# Designing a minibinder for a nitrite reductase subunit

The target is the small subunit of nitrite reductase (NAD(P)H) from Ferrimonas, or possibly one domain of it.

Target sequence: MSRYCTDWQDICALSELNPGEGVCALVQDQQLALFLLRSGQLFALDNHDPLGKANSVFRARVDEESRTLALEAAGQRRRYCLHSGRNLEQQEISLATFPVRVKNNRVQLALE

Starting binder sequence: PLSLTFRKRGRRWVFILLFRPEPGEDEEEYDEFFDNIFALLDRLEAAAAAEGAEDEDAPTAEEVALMRKAVRKFKKLYEEYLKEQQ

The predicted pose of the binder on its target:
């Protein structure tokens, strides 16, 4: 018997995501940034950028080789790891990350 | 484009909005989209408040209130995106 039961929520068809670009999703009251890489990997992060104090993570540029996000605003650059959510410049700052998968061409998310 | 999914999953209603911005999209279509969502939420709120409401498959008034709050926050995100496109 599993100690945790992860409830996967069907979010959208995979075709609604553009590889290399972010999409903003609101699932119940949780606002998320979703990124589909050209490799087929999928990531979900909190859409709120704590350093920019804005709900803007979905607009980040994706660097697929380093698996990082870059946000540029007011001449400042902020970078976050896609996998861990950790800010590369200020290591104590991070974005929440969420399990996400593709099953039967559907994007599914686990909120816990 | 904007999309909405609204469905029952188990004993809870699931509300999902998806925003994938594209240049040149028609602002009037987005305004109508949000107007239609708020009209739906108004109808759901009225149904949840009706005396004798016993439909366990319908969202509760508390669930509708949470959905409305979330949609308002999402609309503000869209409005902020529009301002940055100027």
């Amino acid at each position: 018997m599993s100690r945790y039961c992860t409830d996967w929520q069907d979010i959208c068809a995979l075709s609604e995501l553009n590889p290399g670009e972010g999409v903003c999703a609101l699932v119940q009251d949780q606002q998320l940034a979703l990124f589909l890489l050209r490799s087929g990997q999928l990531f979900a992060l909190d859409n709120h950028d704590p350093l920019g104090k804005a709900n803007s993570v979905f607009r980040a540029r994706v660097d697929e080789e380093s698996r990082t996000l870059a946000l540029e605003a007011a001449g400042q650059r902020r970078r976050y790891c896609l996998h861990s959510g950790r800010n590369l410049e200020q290591q104590e700052i991070s974005l929440a990350t969420f399990p996400v998968r593709v099953k039967n061409n559907r994007v599914q998310l686990a909120l816990e | 484009p904007l999309s909405l999914t609204f469905r029952k999953r188990g004993r809870r209603w699931v509300f999902i909005l998806l925003f994938r911005p594209e240049p040149g999209e028609d602002e009037e279509e987005y305004d109508e989209f949000f107007d239609n969502i708020f009209a739906l939420l108004d109808r759901l709120e009225a149904a949840a408040a009706a005396e004798g409401a016993e439909d366990e498959d319908a969202p509760t008034a508390e669930e509708v209130a949470l959905m409305r709050k979330a949609v308002r926050k999402f609309k503000k995100l869209y409005e902020e995106y529009l301002k940055e496109q100027q």

All structures and binding outcomes described here are computational estimates, not measurements.

## The pairing strand and its surroundings

Q: What happens when leucine 17, on the binder's second strand, changes to isoleucine?

A: The design is predicted to bind better and becomes the baseline, the best design so far, on which trials are built and judged. Either residue forms a backbone hydrogen bond with target Leu26 and rests against it. Nearby, binder Phe19 gains contact with target Cys24, while binder Arg20 stops leaning on target Asn18. Isoleucine branches close to the backbone and favors strands, so it may steady the pairing.

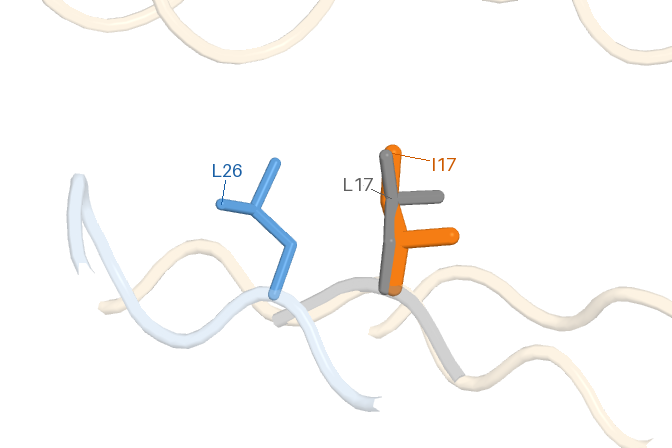
Leucine 17 to isoleucine beside target Leu26, with the old side chain gray, the new one orange and the target blue. The close-ups each come from a single predicted structure, whose polar contacts are dashed; a bond that most other predictions lack is treated as absent in the text.

Q: What about valine 14 to isoleucine and phenylalanine 15 to leucine on that strand, with threonine 60 to isoleucine on the second helix?

A: Together they are expected to enhance affinity, and all three join the baseline. Position 14 still lies against target Gln9. Leu15 keeps the backbone pairing with target Gln28, though another hydrogen bond to it disappears, and position 60 makes no lasting contact either way. The contacts do not explain the gain.

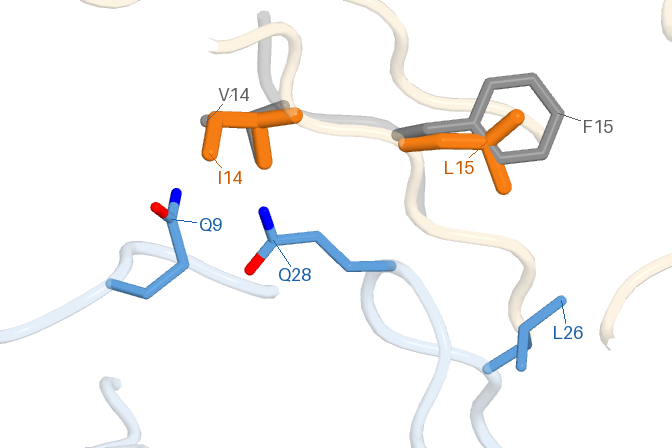
Phenylalanine 15 to leucine and valine 14 to isoleucine, with target Gln9, Leu26 and Gln28.

Q: How does the binder fare with isoleucine 17 to arginine and, on the second helix, lysine 73 to asparagine?

A: It is predicted to bind far worse, so the baseline stays. Ile17 sits against target Leu26 and Lys73 only grazes target Gln31, but the variant cannot be placed reliably on the target. A charge beside nonpolar Leu26 is a plausible cause, though not an isolated one.

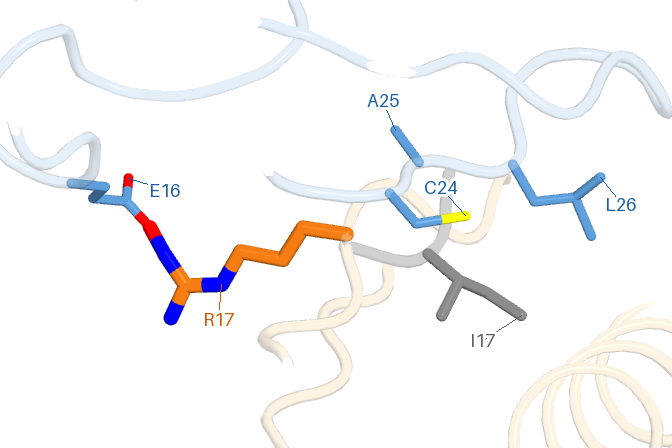
Isoleucine 17 to arginine, near target Cys24, Ala25 and Leu26.

## The loop and the second helix

Q: What follows from proline 21 to glutamine, in the loop after the strand, plus alanine 70 to glutamate on the helix?

A: The pair is predicted to weaken binding greatly and is dropped. Gln21 keeps proline's contact with target Phe58, hydrogen bonds to its backbone and reaches target Arg59. Glu70, however, only skims target Leu26 and Asp29, where alanine fits closely, and binder Ile14, Phe74 and Leu77 each lose contacts. A larger, negative side chain may be unwelcome beside Asp29.

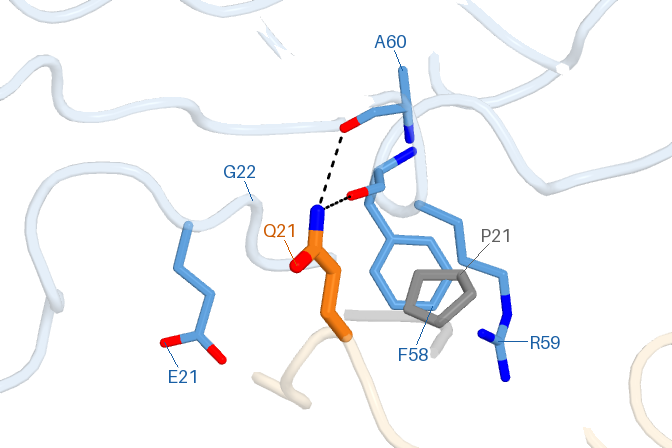
Proline 21 to glutamine near target Phe58 and Arg59, with the old binder overlaid on the new pose.

Q: What do arginine 7 to leucine, on the first strand, and tyrosine 81 to glutamate, on the helix, do?

A: They are expected to reduce affinity sharply, and neither is kept. Position 7 stays at the fringe, near target Gln9. Glu81 forms a salt bridge with target Arg59 in place of tyrosine's close packing. An exposed charge pair may be worth less than a ring against arginine, although the substitution at 7 could also contribute.

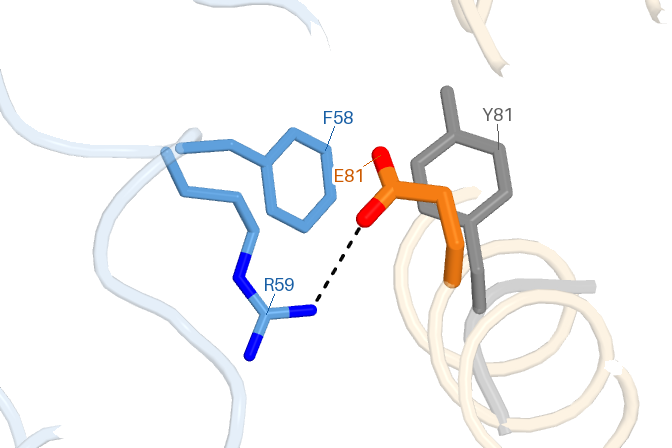
Tyrosine 81 to glutamate, with target Phe58 and Arg59.

Q: And phenylalanine 74 to tyrosine alone, on the same helix?

A: This is predicted to impair binding severely, leaving the baseline as it is. Phe74 nestles among target Cys24, Ala25, Leu26 and Gln31, whereas the tyrosine variant yields no trustworthy model of the complex. The only addition is a hydroxyl, which suggests that this largely nonpolar patch lacks either room or a hydrogen bond partner for it.

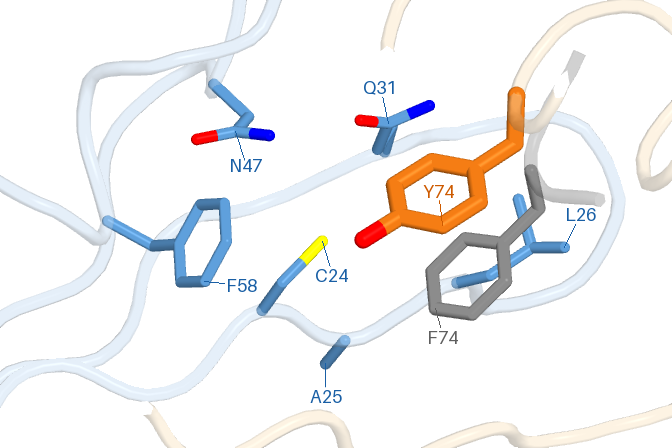
Phenylalanine 74 to tyrosine, among target Cys24, Ala25, Leu26 and Gln31.

## Side chains along the second strand

Q: What is the effect of leucine 18 to tyrosine?

A: The variant is predicted to bind worse and is set aside. Like leucine, Tyr18 covers target Cys12, Val23 and Ala25, and it trades packing against target Glu16 for a hydrogen bond. That bond apparently fails to repay the cost of fitting a bulky ring there.

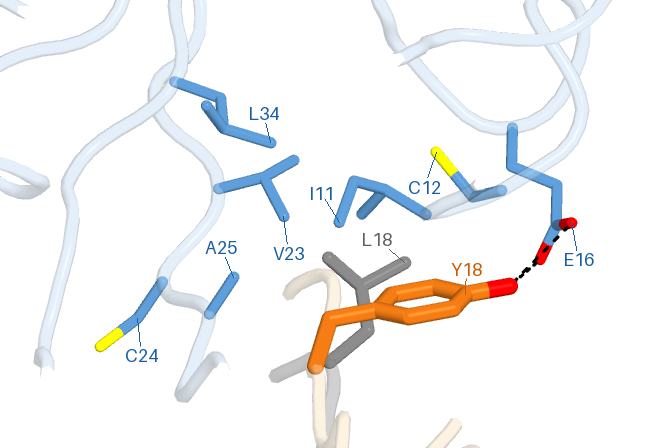
Leucine 18 to tyrosine, with target Cys12, Glu16, Val23 and Ala25.

Q: How does leucine 15 to tyrosine turn out?

A: It is expected to reduce affinity a great deal, so leucine stays. Tyr15 preserves the backbone pairing with target Gln28, adds further contact there and hydrogen bonds to target Asp29. Meanwhile, binder Ile14 loses target Gln9 and binder Ala70 loses Asp29. The ring may win its local contacts by unseating its neighbors.

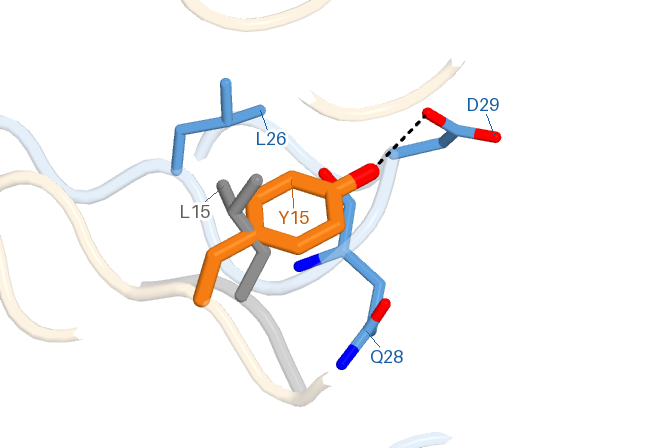
Leucine 15 to tyrosine, beside target Leu26, Gln28 and Asp29.

Q: What if isoleucine 14 to leucine comes with valine 71 to tyrosine on the helix?

A: This design is predicted to bind much worse and is discarded. Residue 14 shifts from target Gln9 to Val27 and Gln28, and Tyr71 gives up valine's faint contact with target Leu26. Binder Leu18, Ala70 and Phe74 also lose contacts, suggesting a wider disturbance that either substitution could cause.

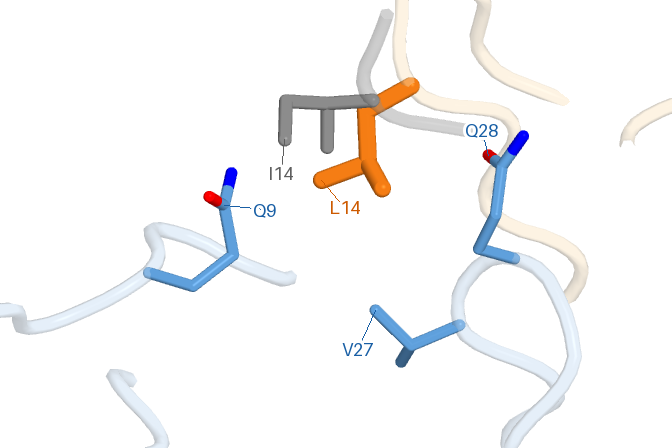
Isoleucine 14 to leucine, with target Gln9, Val27 and Gln28.

Q: What comes of changing arginine 9 on the first strand, leucine 15 and proline 21 all to alanine?

A: The trio is predicted to weaken binding markedly, and the baseline holds. Position 9 loses a salt bridge to target Asp7 and a hydrogen bond to target Gln9. Ala15 no longer pairs with target Gln28, although Ala21 still meets target Phe58. Binder Ala70 and Phe74 lose contacts too, so a loosening of both strand and helix may be responsible.

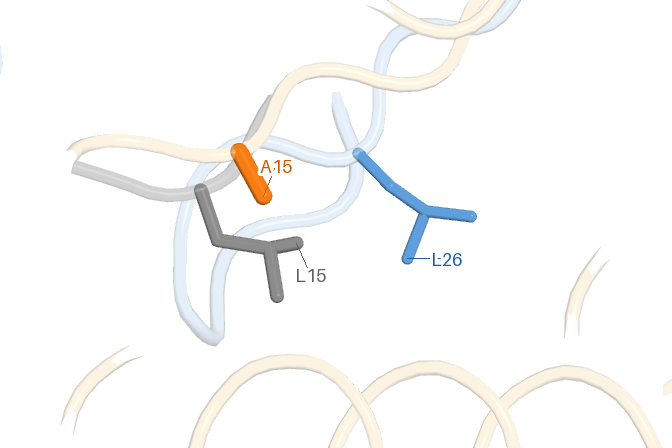
Leucine 15 to alanine, beside target Leu26.

Q: How about phenylalanine 19 to leucine, proline 21 to tyrosine and phenylalanine 74 to serine, spanning strand, loop and helix?

A: They are predicted to impair binding drastically and are not carried forward. In the baseline, Phe19 and Pro21 both press against target Phe58, and Phe19 and Phe74 share target Cys24. The variant has no dependable bound arrangement. Removing both phenylalanines probably hollows out the nonpolar center of the interface.

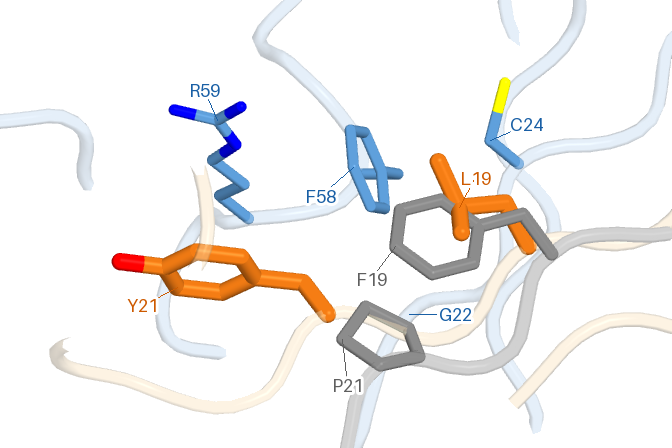
Phenylalanine 19 to leucine and proline 21 to tyrosine, near target Cys24, Phe58 and Arg59.

Q: What results from leucine 18 to isoleucine with leucine 66 to serine on the helix?

A: The combination is predicted to strengthen binding and becomes the baseline. Ile18 retains target Cys12, Val23 and Ala25 while releasing Glu16, and binder Phe19 loses its packing against target Cys24. Ser66 settles against target Asp29 with a hydrogen bond, where leucine only brushes it. A small hydroxyl donor suits a carboxylate and isoleucine suits a strand, so either may help.

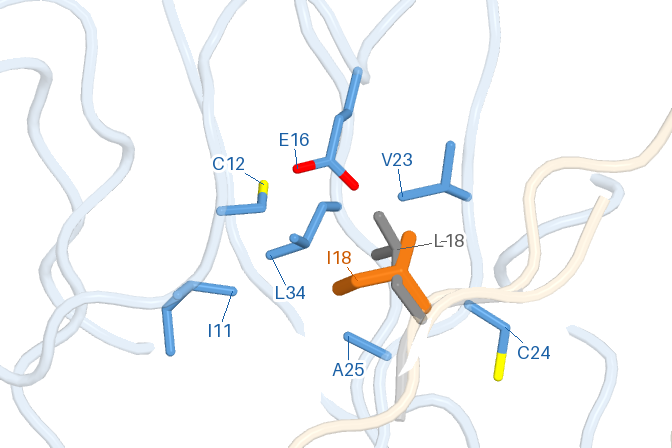
Leucine 18 to isoleucine, with target Cys12, Glu16, Val23 and Ala25.

## The rim and the aromatic center

Q: What happens with arginine 9 to serine plus two helix substitutions, lysine 73 to asparagine and glutamate 80 to glutamine?

A: Predicted binding is essentially unchanged, and the baseline is retained. Arg9 only grazes target Trp8 and Gln9 in this baseline, and serine makes no lasting contact. Position 73 still skims target Gln31, and position 80 stays uninvolved. Asn73 being tolerated here points to Arg17 as the likelier problem in their shared trial.

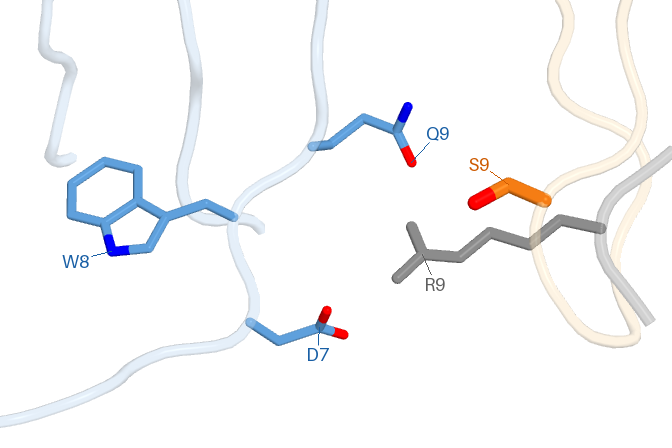
Arginine 9 to serine, near target Asp7, Trp8 and Gln9.

Q: What does phenylalanine 74 to methionine do?

A: It is expected to reduce affinity steeply, so phenylalanine remains. Methionine reaches target Cys24 and Leu26 but misses Ala25 and Gln31, and binder Ser66 and Tyr81 lose packing against target Asp29 and Arg59, respectively. Taken with the tyrosine trial, this suggests that the site needs a broad, flat side chain that is also nonpolar.

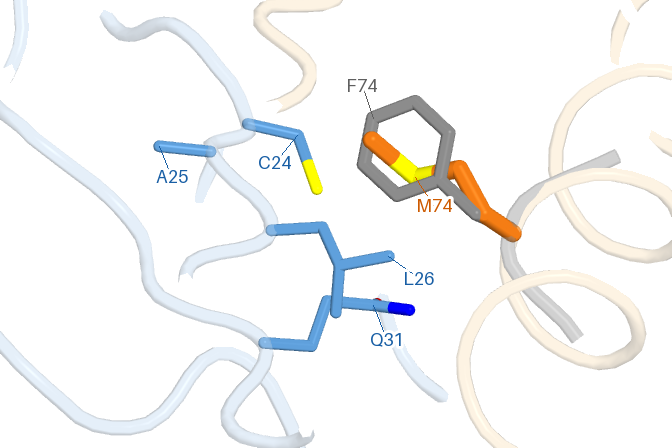
Phenylalanine 74 to methionine, among target Cys24, Ala25, Leu26 and Gln31.

Q: And phenylalanine 19 to isoleucine, on the second strand?

A: The design is predicted to bind far worse and is not kept. Backbone pairing with target Cys24 survives, but both residue 19 and binder Pro21 lose target Phe58. Here the reach of an aromatic ring seems to matter more than a preference for strands.

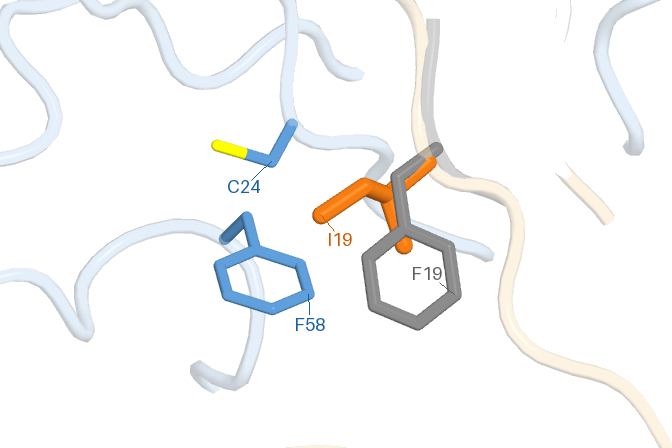
Phenylalanine 19 to isoleucine, with target Cys24 and Phe58.

Q: What about tryptophan 13 to proline, early in the second strand, with alanine 70 to glycine on the helix?

A: The pair is predicted to improve binding, and both enter the baseline. Pro13 keeps the backbone hydrogen bond to target Gln28. Gly70 loses target Asp29 and only brushes Leu26, but new hydrogen bonds link binder Glu63 to target Gln28 and binder Arg7 to the backbone of target Asp10. Less bulk may let the binder settle differently, though neither substitution can take sole credit.

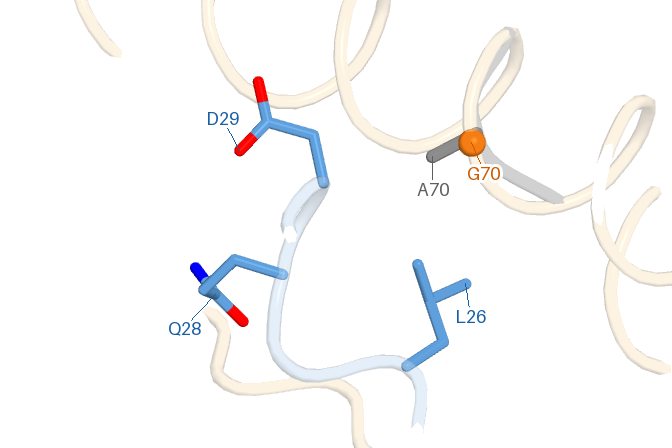
Alanine 70 to glycine, near target Leu26, Gln28 and Asp29.

## The whole interface

That baseline is the best design overall and is predicted to bind far better than the start. It carries the new residues Pro13, Ile14, Leu15, Ile17, Ile18, Ile60, Ser66 and Gly70.

Final binder sequence: PLSLTFRKRGRRPILIIIFRPEPGEDEEEYDEFFDNIFALLDRLEAAAAAEGAEDEDAPIAEEVASMRKGVRKFKKLYEEYLKEQQ

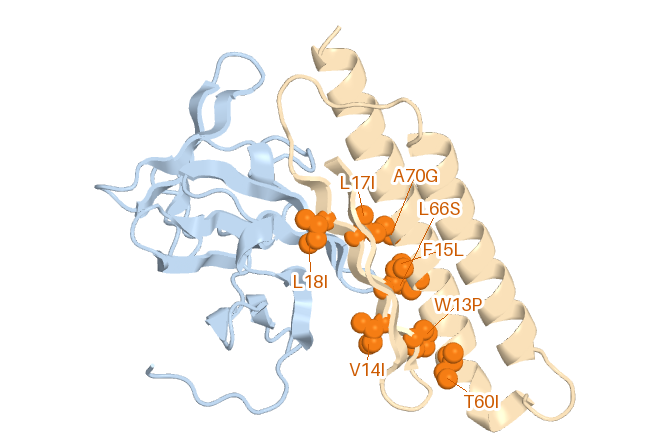
The final complex, with the target pale blue, the binder pale orange and side chains that differ from the start as orange spheres.

The predictions favor a binder strand whose positions 15, 17 and 19 pair with the backbone of target Gln28, Leu26 and Cys24. Its preferred side chains are aliphatic: isoleucine at 17 and, on evidence from combined substitutions, isoleucine at 14 and 18 and leucine at 15. Phenylalanine is favored at 19, against target Phe58, and at 74, over target Cys24 to Leu26.

Around that center, the favored design keeps Pro21 on target Phe58, sets Tyr81 and Glu84 against target Arg59, offers Ser66 to target Asp29 and stays small at 70, although none of these is tested alone. The predictions argue against tyrosine at 15, 18 or 74, against replacing either central phenylalanine and, less certainly, against charge at 17 or 70. Added hydrogen bonds and salt bridges do not reliably improve predicted binding when the surrounding packing suffers.